# Side-chain changes in an antibody Fv against a Bursaphelenchus glutaredoxin domain-containing protein

The target, a glutaredoxin domain-containing protein, had this sequence: MKILFFLAVYSFVGLGLCEDPLIVTTTPVDVEVREEIGKDLDKILTSHKAVLFSKTYCPFSKALKGILGSYKIDDLHIEEVNLRGDMKKVQDELQTHSHIHTVPQFYLNGEFVGNYDKVHKLERDGKLRQILEDAGVVPKH

The starting Fv was: VH: EVQLQESGPGLVKPGGSLSLSCAASGFTFSSALMSWVRQTPERGLEWVAYIIDEYFTEYAPSTVKGRFTVSRDNAKNTLYLQMNSLTSEDTAVYYCAATVGNGSNFYDYWGQGTLVTVSS VL: DIQMTQSPASLSASVGDRVTITCRASENVKGILAWYQQKPGKSPKLLVYNANTLLEGVPSRFSGSGSGTDFSLTISSLQPEDFATYYCQHGGSSPTTFGSGTKLEIK

Co-folded model of the target and the binder:
């Protein structure tokens, strides 16, 4: 099956990301709510040097917190998007910043650093400490 | 293709210990979230533990009570479960399961299961 | 812990019938719900994840639906190989829990 071979290759290279269905438990969102969400996220990203968007039940969000926790990062803000009533719209807005809809998403000084896969690779390659030092969130050595 | 094979069945007395292993092939083991799930007729399917990598493991809270340890050896493509202080409540078929990133966060592949019996 | 209540506990139906199995969560699981099929003597197989997404290779007669706390699995035209026990599972919080199962018997 030629189509199955192609799809099997993509399936085997995927790494765990937490994507929830688009089924929403909140009321429909209007234009004013979208603008408020955008302003709220911009404030979060500019008010903190390090920001992690997370879901409390997501294994990959928890794992990324473990990596970051080993560094004692100064001014790390964790936004648990599943505890907000507007989760889908928050992730839609995050997608405009990072081009991904999933969590976790880690930001330094307002710039997207990566999801779990990217940050884990930076840690394994011994590169994450330098990135955090350059961002001013951990002491330099 | 994808294969997950748990170690053979085990019989152990209450208070005893047992180590399970699960050999994996046919997918990139190091990139998968690996889990242990157990099943009995009375309680059904029950999540036991998962491991993502060297930084994160999680255990079912009250049912495992610090008695179990999940680990993995990516060089050997093997998942492990160390079970200590076993009671009759731990008698079950134990499955290893893999989440390989199809977007599901659920168990894409399962082993055949291995019976663990805790009995005097 | 979120309790997953499946109904019915067992169901008898004929080849060609449309069957629906339901699963209710005690709390909102945000659509993070899976369905598994388990045949006698076999391990479970994932059919549906995130409430309504079919895994590659699963026959199109299977469909999942629902949101919030109420979910269902539908088989639109029952086949002899669909004899099995079906389980739901949520991933909306820790710990993940499974329903008690629905045994589907073919008349």
């Amino acid at each position: 099956m030629k189509i199955l071979f192609f799809l099997a290759v993509y399936s085997f290279v995927g790494l765990g990301l937490c994507e929830d269905p688009l089924i929403v438990t909140t009321t429909p969102v209007d234009v004013e709510v979208r603008e408020e969400i955008g302003k709220d996220l911009d404030k979060i990203l500019t008010s903190h040097k390090a920001v992690l968007f997370s879901k409390t039940y997501c294994p990959f969000s928890k794992a990324l917190k473990g990596i970051l926790g080993s560094y004692k990062i100064d001014d790390l803000h964790i936004e648990e998007v599943n505890l907000r009533g507007d989760m889908k719209k928050v992730q839609d807005e995050l997608q405009t910043h990072s081009h991904i809809h999933t969590v976790p998403q880690f930001y330094l000084n307002g710039e997207f650093v990566g999801n779990y896969d990217k940050v884990h690779k930076l840690e394994r390659d011994g590169k994450l400490r330098q990135i955090l030092e350059d961002a001013g969130v951990v002491p330099k050595h | 293709e994808v294969q997950l094979q748990e170690s053979g069945p085990g019989l152990v007395k209450p208070g005893g210990s047992l180590s399970l292993s699960c050999a994996a092939s046919g997918f990139t083991f190091s990139s998968a979230l690996m889990s242990w799930v157990r099943q009995t007729p009375e309680r059904g399917l029950e999540w036991v533990a998962y491991i993502i990598d060297e930084y994160f493991t999680e255990y079912a809270p009250s049912t495992v009570k610090g008695r179990f340890t999940v680990s993995r050896d990516n060089a050997k493509n093997t998942l492990y479960l160390q079970m200590n202080s076993l009671t009759s409540e731990d008698t079950a078929v134990y499955y290893c399961a893999a989440t390989v990133g199809n977007g599901s966060n659920f168990y894409d592949y399962w082993g055949q299961g291995t019976l663990v019996t805790v009995s005097s | 812990d979120i309790q997953m209540t499946q109904s019915p506990a067992s169901l008898s139906a004929s080849v060609g019938d449309r069957v629906t199995i339901t699963c209710r969560a005690s709390e909102n699981v945000k659509g993070i719900l899976a369905w598994y099929q388990q045949k006698p003597g076999k391990s479970p197989k994932l059919l549906v994840y995130n409430a309504n997404t079919l895994l590659e290779g699963v026959p199109s007669r299977f469909s999942g639906s629902g949101s919030g706390t109420d979910f269902s699995l539908t088989i639109s035209s029952l086949q002899p190989e669909d004899f099995a026990t079906y389980y739901c599972q949520h991933g909306g919080s820790s710990p993940t829990t499974f329903g008690s199962g629905t045994k589907l018997e073919i008349k």

In the starting model, VH Leu33, Tyr50 and Ile52 gathered around target Pro59 and Phe60. VH Asp53, Tyr55 and Phe56, in CDR-H2, covered a helical surface including target Lys62, Ala63, Ile67, Tyr116 and His120, while VL Ile32 met Tyr57 in a target loop.

Numbering is sequential along each chain. Binder residues are marked VH or VL, and all others are the target's. All structures and shifts in binding were computed, with none measured experimentally.

## Candidate 1: VH Leu52 and Phe55

This candidate had leucine in place of VH Ile52, which touched Pro59, Phe60 and Tyr116, and phenylalanine in place of VH Tyr55, which contacted Ile67 and His120 and hydrogen-bonded to Glu123. The pair was computed to be unfavorable. No reliable pose emerged to show which change mattered.

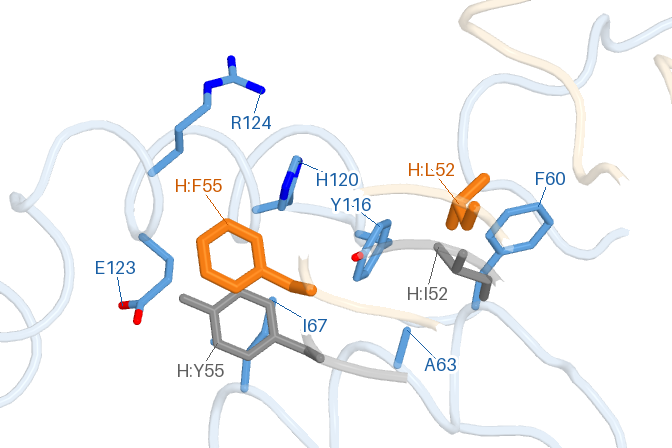
VH Leu52 and Phe55 near target Phe60, Tyr116 and Glu123, with old side chains gray, new ones orange and target residues blue. In every panel, a dashed line is a polar contact in that particular model; the discussion ignores those that don't recur across predictions.

## Candidate 2: VH Arg32

Arginine stood in place of VH Ala32, which had no stable target contact. Predicted binding was essentially unchanged, and the starting design remained the incumbent. The arginine also found no partner, although the pose moved and VH Asn102 and Gly103 formed backbone hydrogen bonds with target Glu19 and Leu17.

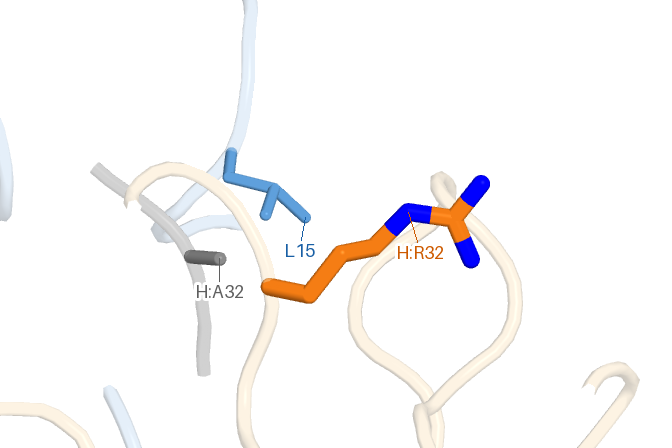
Arginine in place of VH Ala32, with target Leu15.

## Candidate 3: VH Ile31 and Arg52, VL Val50

The changes were isoleucine in place of VH Ser31, which grazed Leu15; arginine in place of VH Ile52, which lay against Pro59, Phe60 and Tyr116; and valine in place of VL Asn50, which lacked lasting contacts. Together they were predicted to diminish binding. The pose was uncertain, but a charge plausibly suited this nonpolar patch poorly.

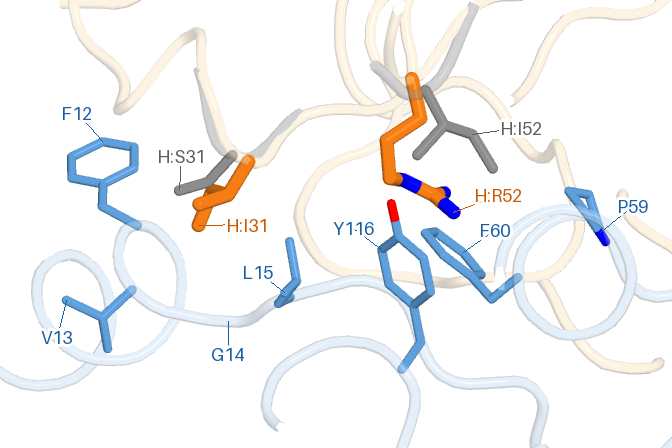
VH Arg52 and Ile31 overlaid on the earlier pose, with target Leu15, Pro59, Phe60 and Tyr116.

## Candidate 4: VL Pro32

Proline was introduced in place of VL Ile32, which rested on Tyr57. The modelled interface improved greatly, and this became the incumbent. Proline kept that contact in a shifted pose, where VL Lys30 gained a backbone hydrogen bond to Asn82 and VH Tyr55 lost its bond to Glu123. The ring may have held CDR-L1 in a suitable shape by restricting its backbone.

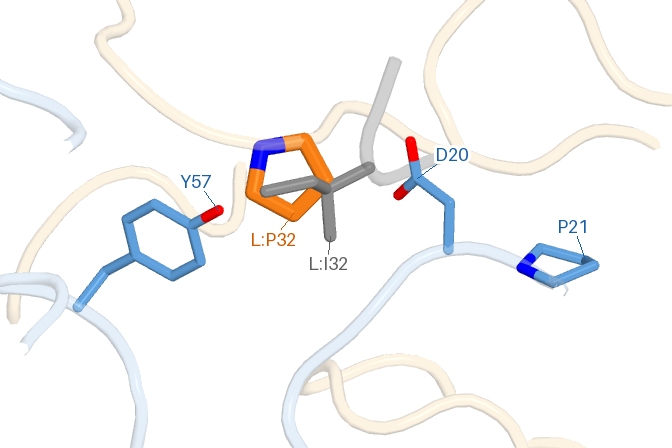
Proline in place of VL Ile32, with target Asp20, Pro21 and Tyr57.

## Candidate 5: VH His50 and Asn103, VL Leu31

This candidate combined histidine in place of VH Tyr50, which contacted Pro59; asparagine in place of VH Gly103, which had no consistent partner; and leucine in place of VL Gly31, which brushed Tyr57. The set was predicted to boost binding and was carried forward.

In the adjusted pose, VL Leu31 packed against Tyr57, VH Asn103 lightly touched Lys55 and Cys58, and VH His50 disengaged. VH Tyr55 reached Ala63 and VH Phe56 reached Pro59, while the VL Lys30 bond disappeared. Broader packing may have helped, though no single change could be credited.

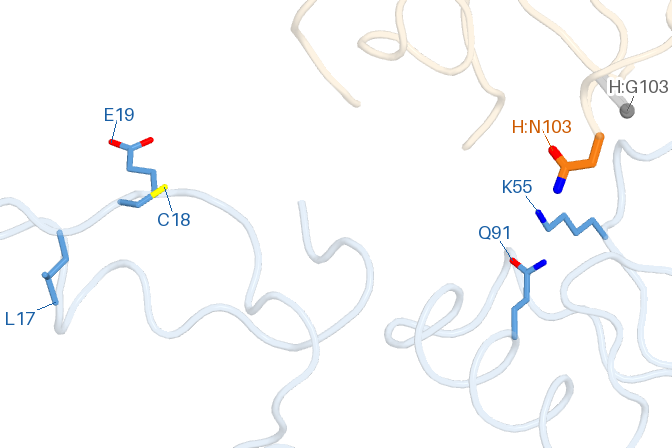
Asparagine in place of VH Gly103, with target Leu17, Glu19 and Lys55.

## Candidate 6: VH Asp32 and Phe53

Aspartate in place of VH Ala32, which skimmed Phe60, accompanied phenylalanine in place of VH Asp53, which hydrogen-bonded to Tyr116 and packed against it and His120. The modelled interface deteriorated sharply, leaving no dependable pose. Phenylalanine's inability to make that bond was one possible cause.

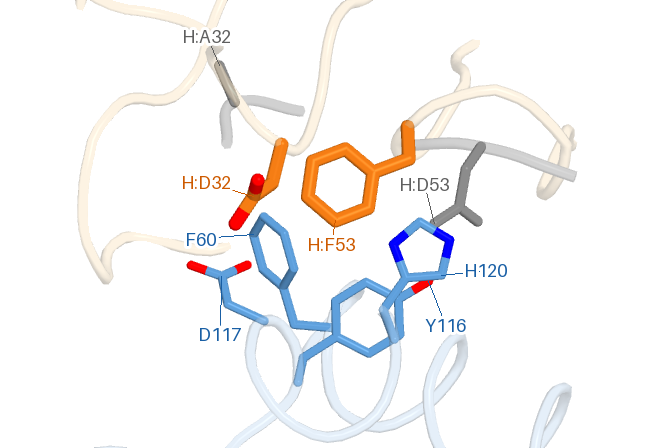
VH Phe53 and Asp32 overlaid on the earlier pose, with target Phe60, Tyr116 and His120.

## Candidate 7: VH Arg31 and Ile56, VL Asn93

Arginine went in place of VH Ser31, which grazed Phe60 and Asp117; isoleucine in place of VH Phe56, which covered Pro59, Lys62 and Ala63; and asparagine in place of VL Ser93, which brushed Lys62. The combination was computed to be strongly unfavorable. The Fv could not be placed reliably, so lost aromatic packing was only a tentative explanation.

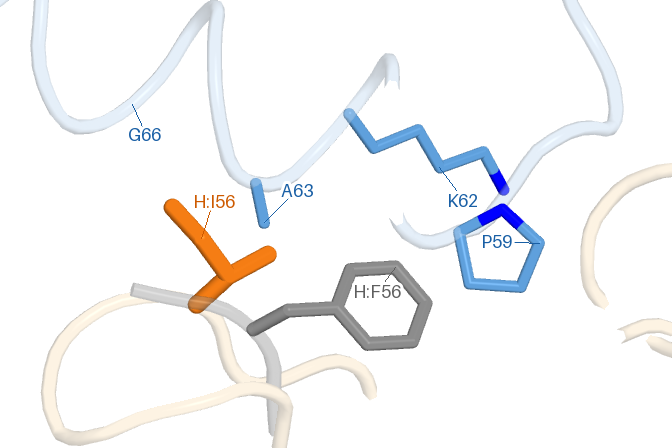
Isoleucine in place of VH Phe56, with target Pro59, Lys62 and Ala63.

## Candidate 8: VH Asn31 and Phe55, VL Ile92

Phenylalanine stood in place of VH Tyr55, which now lay along Ala63, Gly66, Ile67 and His120 and again bonded to Glu123. With it came asparagine in place of VH Ser31, at the fringe of Phe60 and Asp117, and isoleucine in place of VL Gly92, which skimmed Tyr57. These changes were predicted to diminish binding.

VH Asn31 remained peripheral and VL Ile92 reached Pro59, but VH Phe55 kept only Gly66 and Ile67. The hydroxyl may have helped seat the ring.

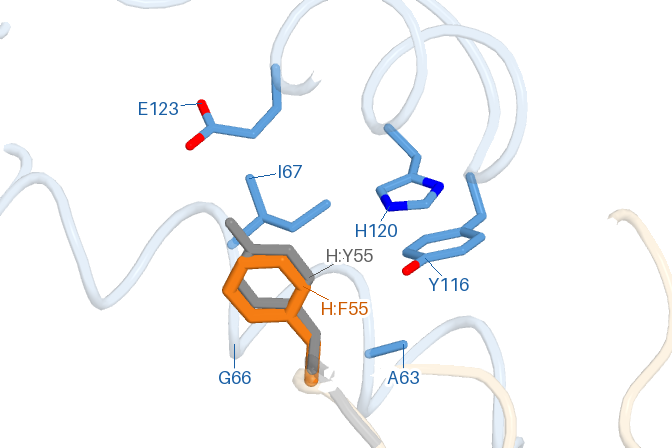
Phenylalanine in place of VH Tyr55, with target Gly66, Ile67, His120 and Glu123.

## Candidate 9: VH Arg32

Arginine was tried again in place of VH Ala32, which in this incumbent lightly touched Phe60. The modelled interface deteriorated. Arginine made no stable contact, and a pose shift separated VH Tyr55 from Ala63 and VH Asn105 from Pro59. Given its earlier neutrality, the cost was probably indirect and dependent on the surrounding design.

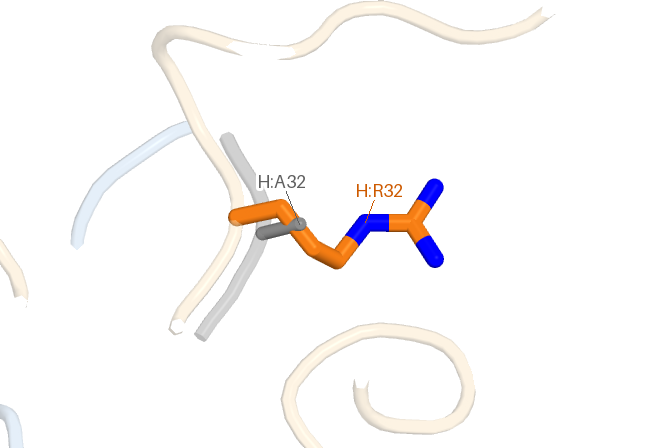
Arginine in place of VH Ala32, with the old binder overlaid on the new pose.

## Candidate 10: VH Met33, VL Leu92

Methionine in place of VH Leu33, which rested on Pro59, was paired with leucine in place of VL Gly92, which grazed Tyr57. Computed to be favorable, the pair joined the incumbent. VH Met33 contacted both Pro59 and Phe60, while VL Leu92 only grazed Tyr57. Flexible methionine may have fitted the patch better, although its effect was not isolated.

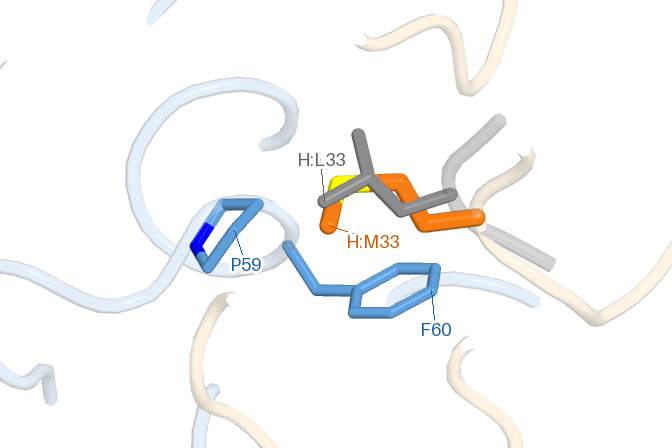
Methionine in place of VH Leu33, with target Pro59 and Phe60.

## Candidate 11: VH Arg54 and Phe103, VL Ile31

This candidate carried arginine in place of VH Glu54, which brushed His120; phenylalanine in place of VH Asn103, by now packed against Cys58 and hydrogen-bonded to the Val103 backbone; and isoleucine in place of VL Leu31, which now skimmed Tyr57 and Met87. The changes were predicted to diminish binding greatly.

VH Arg54 formed a salt bridge with Glu123 and VH Ile52 reached Ala63. However, VH Phe103 disengaged, VL Ile31 skimmed only Met87, and VH Tyr55 lost Ala63 and His120. These losses apparently outweighed the gains.

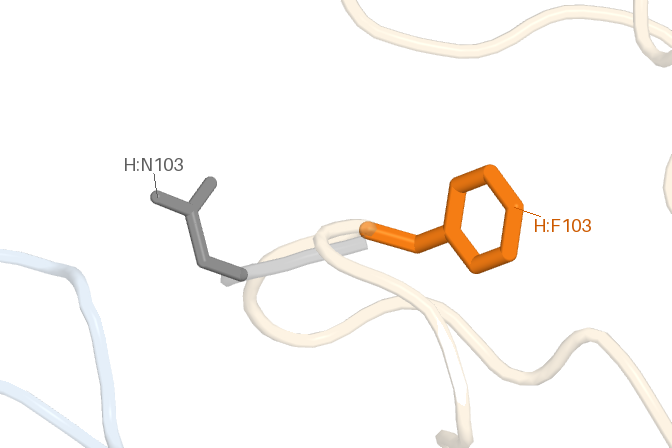
Phenylalanine in place of VH Asn103, with the old binder overlaid on the new pose.

## Candidate 12: VH Asn55, VL Val32

Asparagine went in place of VH Tyr55, which spanned Ala63, Gly66, Ile67 and His120, and valine in place of VL Pro32, which met Tyr57. The modelled interface deteriorated severely. No trustworthy pose resulted, and losing either the broad ring or the loop constraint could have contributed.

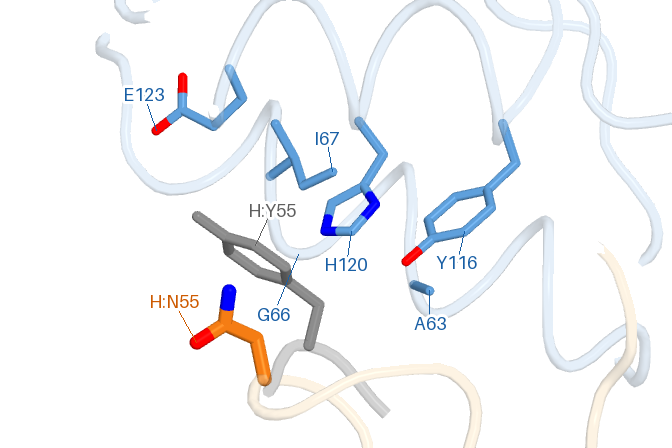
Asparagine in place of VH Tyr55, with target Ala63, Gly66, Ile67 and His120.

## Candidate 13: VH Ile53, VL Leu32

Isoleucine in place of VH Asp53, the partner of Tyr116 and His120, came with leucine in place of VL Pro32, the partner of Tyr57. This pairing was computed to be highly unfavorable, and its pose was unresolved. Removing a hydrogen-bonding group and loosening CDR-L1 were both plausible causes.

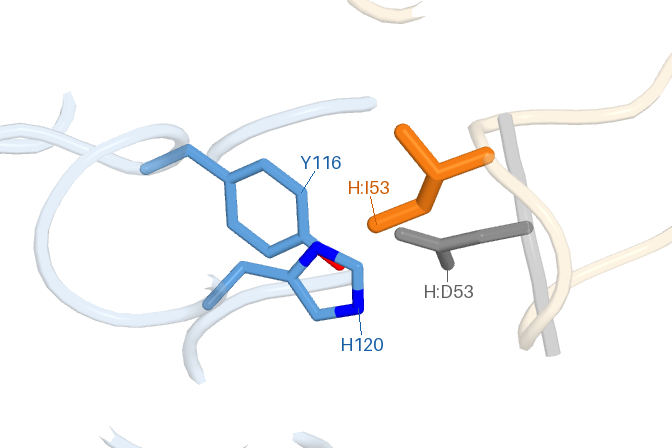
Isoleucine in place of VH Asp53, overlaid on the earlier pose with target Tyr116 and His120.

## Candidate 14: VH Leu33 and Glu56

Leucine returned in place of VH Met33, which touched Pro59 and Phe60, alongside glutamate in place of VH Phe56, which covered Pro59, Lys62 and Ala63. The two were predicted to diminish binding.

Both positions kept their partners, glutamate added a salt bridge to Lys62, and VH Ile52 gained Ala63. Yet VH Asp53 lost its packing against Tyr116 and His120, and VH Tyr55 lost Ala63, suggesting that CDR-H2 sat less well overall.

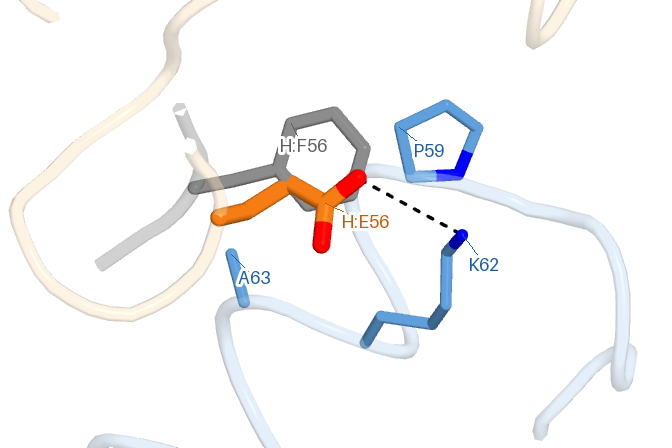
Glutamate in place of VH Phe56, with target Pro59, Lys62 and Ala63.

## Candidate 15: VH Ile54 and Ser56

Isoleucine stood in place of VH Glu54, which grazed His120, and serine in place of VH Phe56, which lay over Pro59, Lys62 and Ala63. The modelled interface deteriorated markedly.

VH Ile54 had no lasting contact and VH Ser56 retained only Ala63. As the pose moved, VH Asp53 lost His120 and VH Tyr55 lost Ala63 and His120, although VH Ile52 gained Ala63 and VH Asn105 bonded to the Tyr57 backbone. Serine probably could not replace the ring's support for the loop.

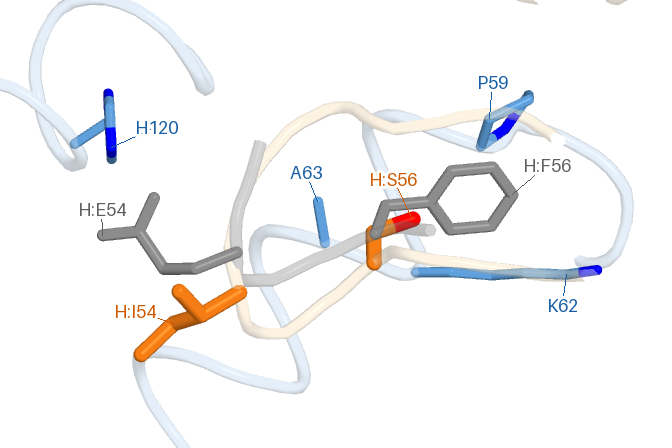
VH Ser56 and Ile54, with target Pro59, Lys62, Ala63 and His120.

## The resulting design and the target's preferences

Candidate 10 was the best overall, with a confidently modelled interface and predicted binding far better than at the start. It carried VH Met33, His50 and Asn103 and VL Leu31, Pro32 and Leu92.

Its sequence was: VH: EVQLQESGPGLVKPGGSLSLSCAASGFTFSSAMMSWVRQTPERGLEWVAHIIDEYFTEYAPSTVKGRFTVSRDNAKNTLYLQMNSLTSEDTAVYYCAATVGNNSNFYDYWGQGTLVTVSS VL: DIQMTQSPASLSASVGDRVTITCRASENVKLPLAWYQQKPGKSPKLLVYNANTLLEGVPSRFSGSGSGTDFSLTISSLQPEDFATYYCQHGLSSPTTFGSGTKLEIK

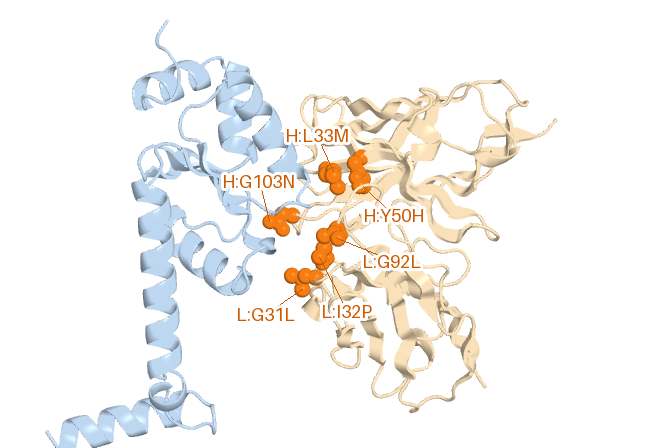
The final complex, with the target pale blue, the binder pale orange and changed side chains as orange spheres.

The predictions favored nonpolar side chains, VH Met33 and Ile52, over target Pro59 and Phe60, and aromatic rings, VH Tyr55 and Phe56, along the adjoining helical surface. Around this core they favored small hydrogen-bonding residues: VH Asp53 for Tyr116, VH Ser31 for Asp117, and VH Asn103 for the Val103 backbone. VL Pro32, against Tyr57, gave the only gain traceable to a single change, so the other preferences were less certain.

The predictions disfavored arginine at VH position 32 in the improved background, and combinations that replaced VH Ile52, Tyr55, Phe56 or VL Pro32, or put hydrophobic residues in place of VH Asp53 or Asn103. New salt bridges to Lys62 or Glu123 did not rescue candidates that gave up CDR-H2 packing.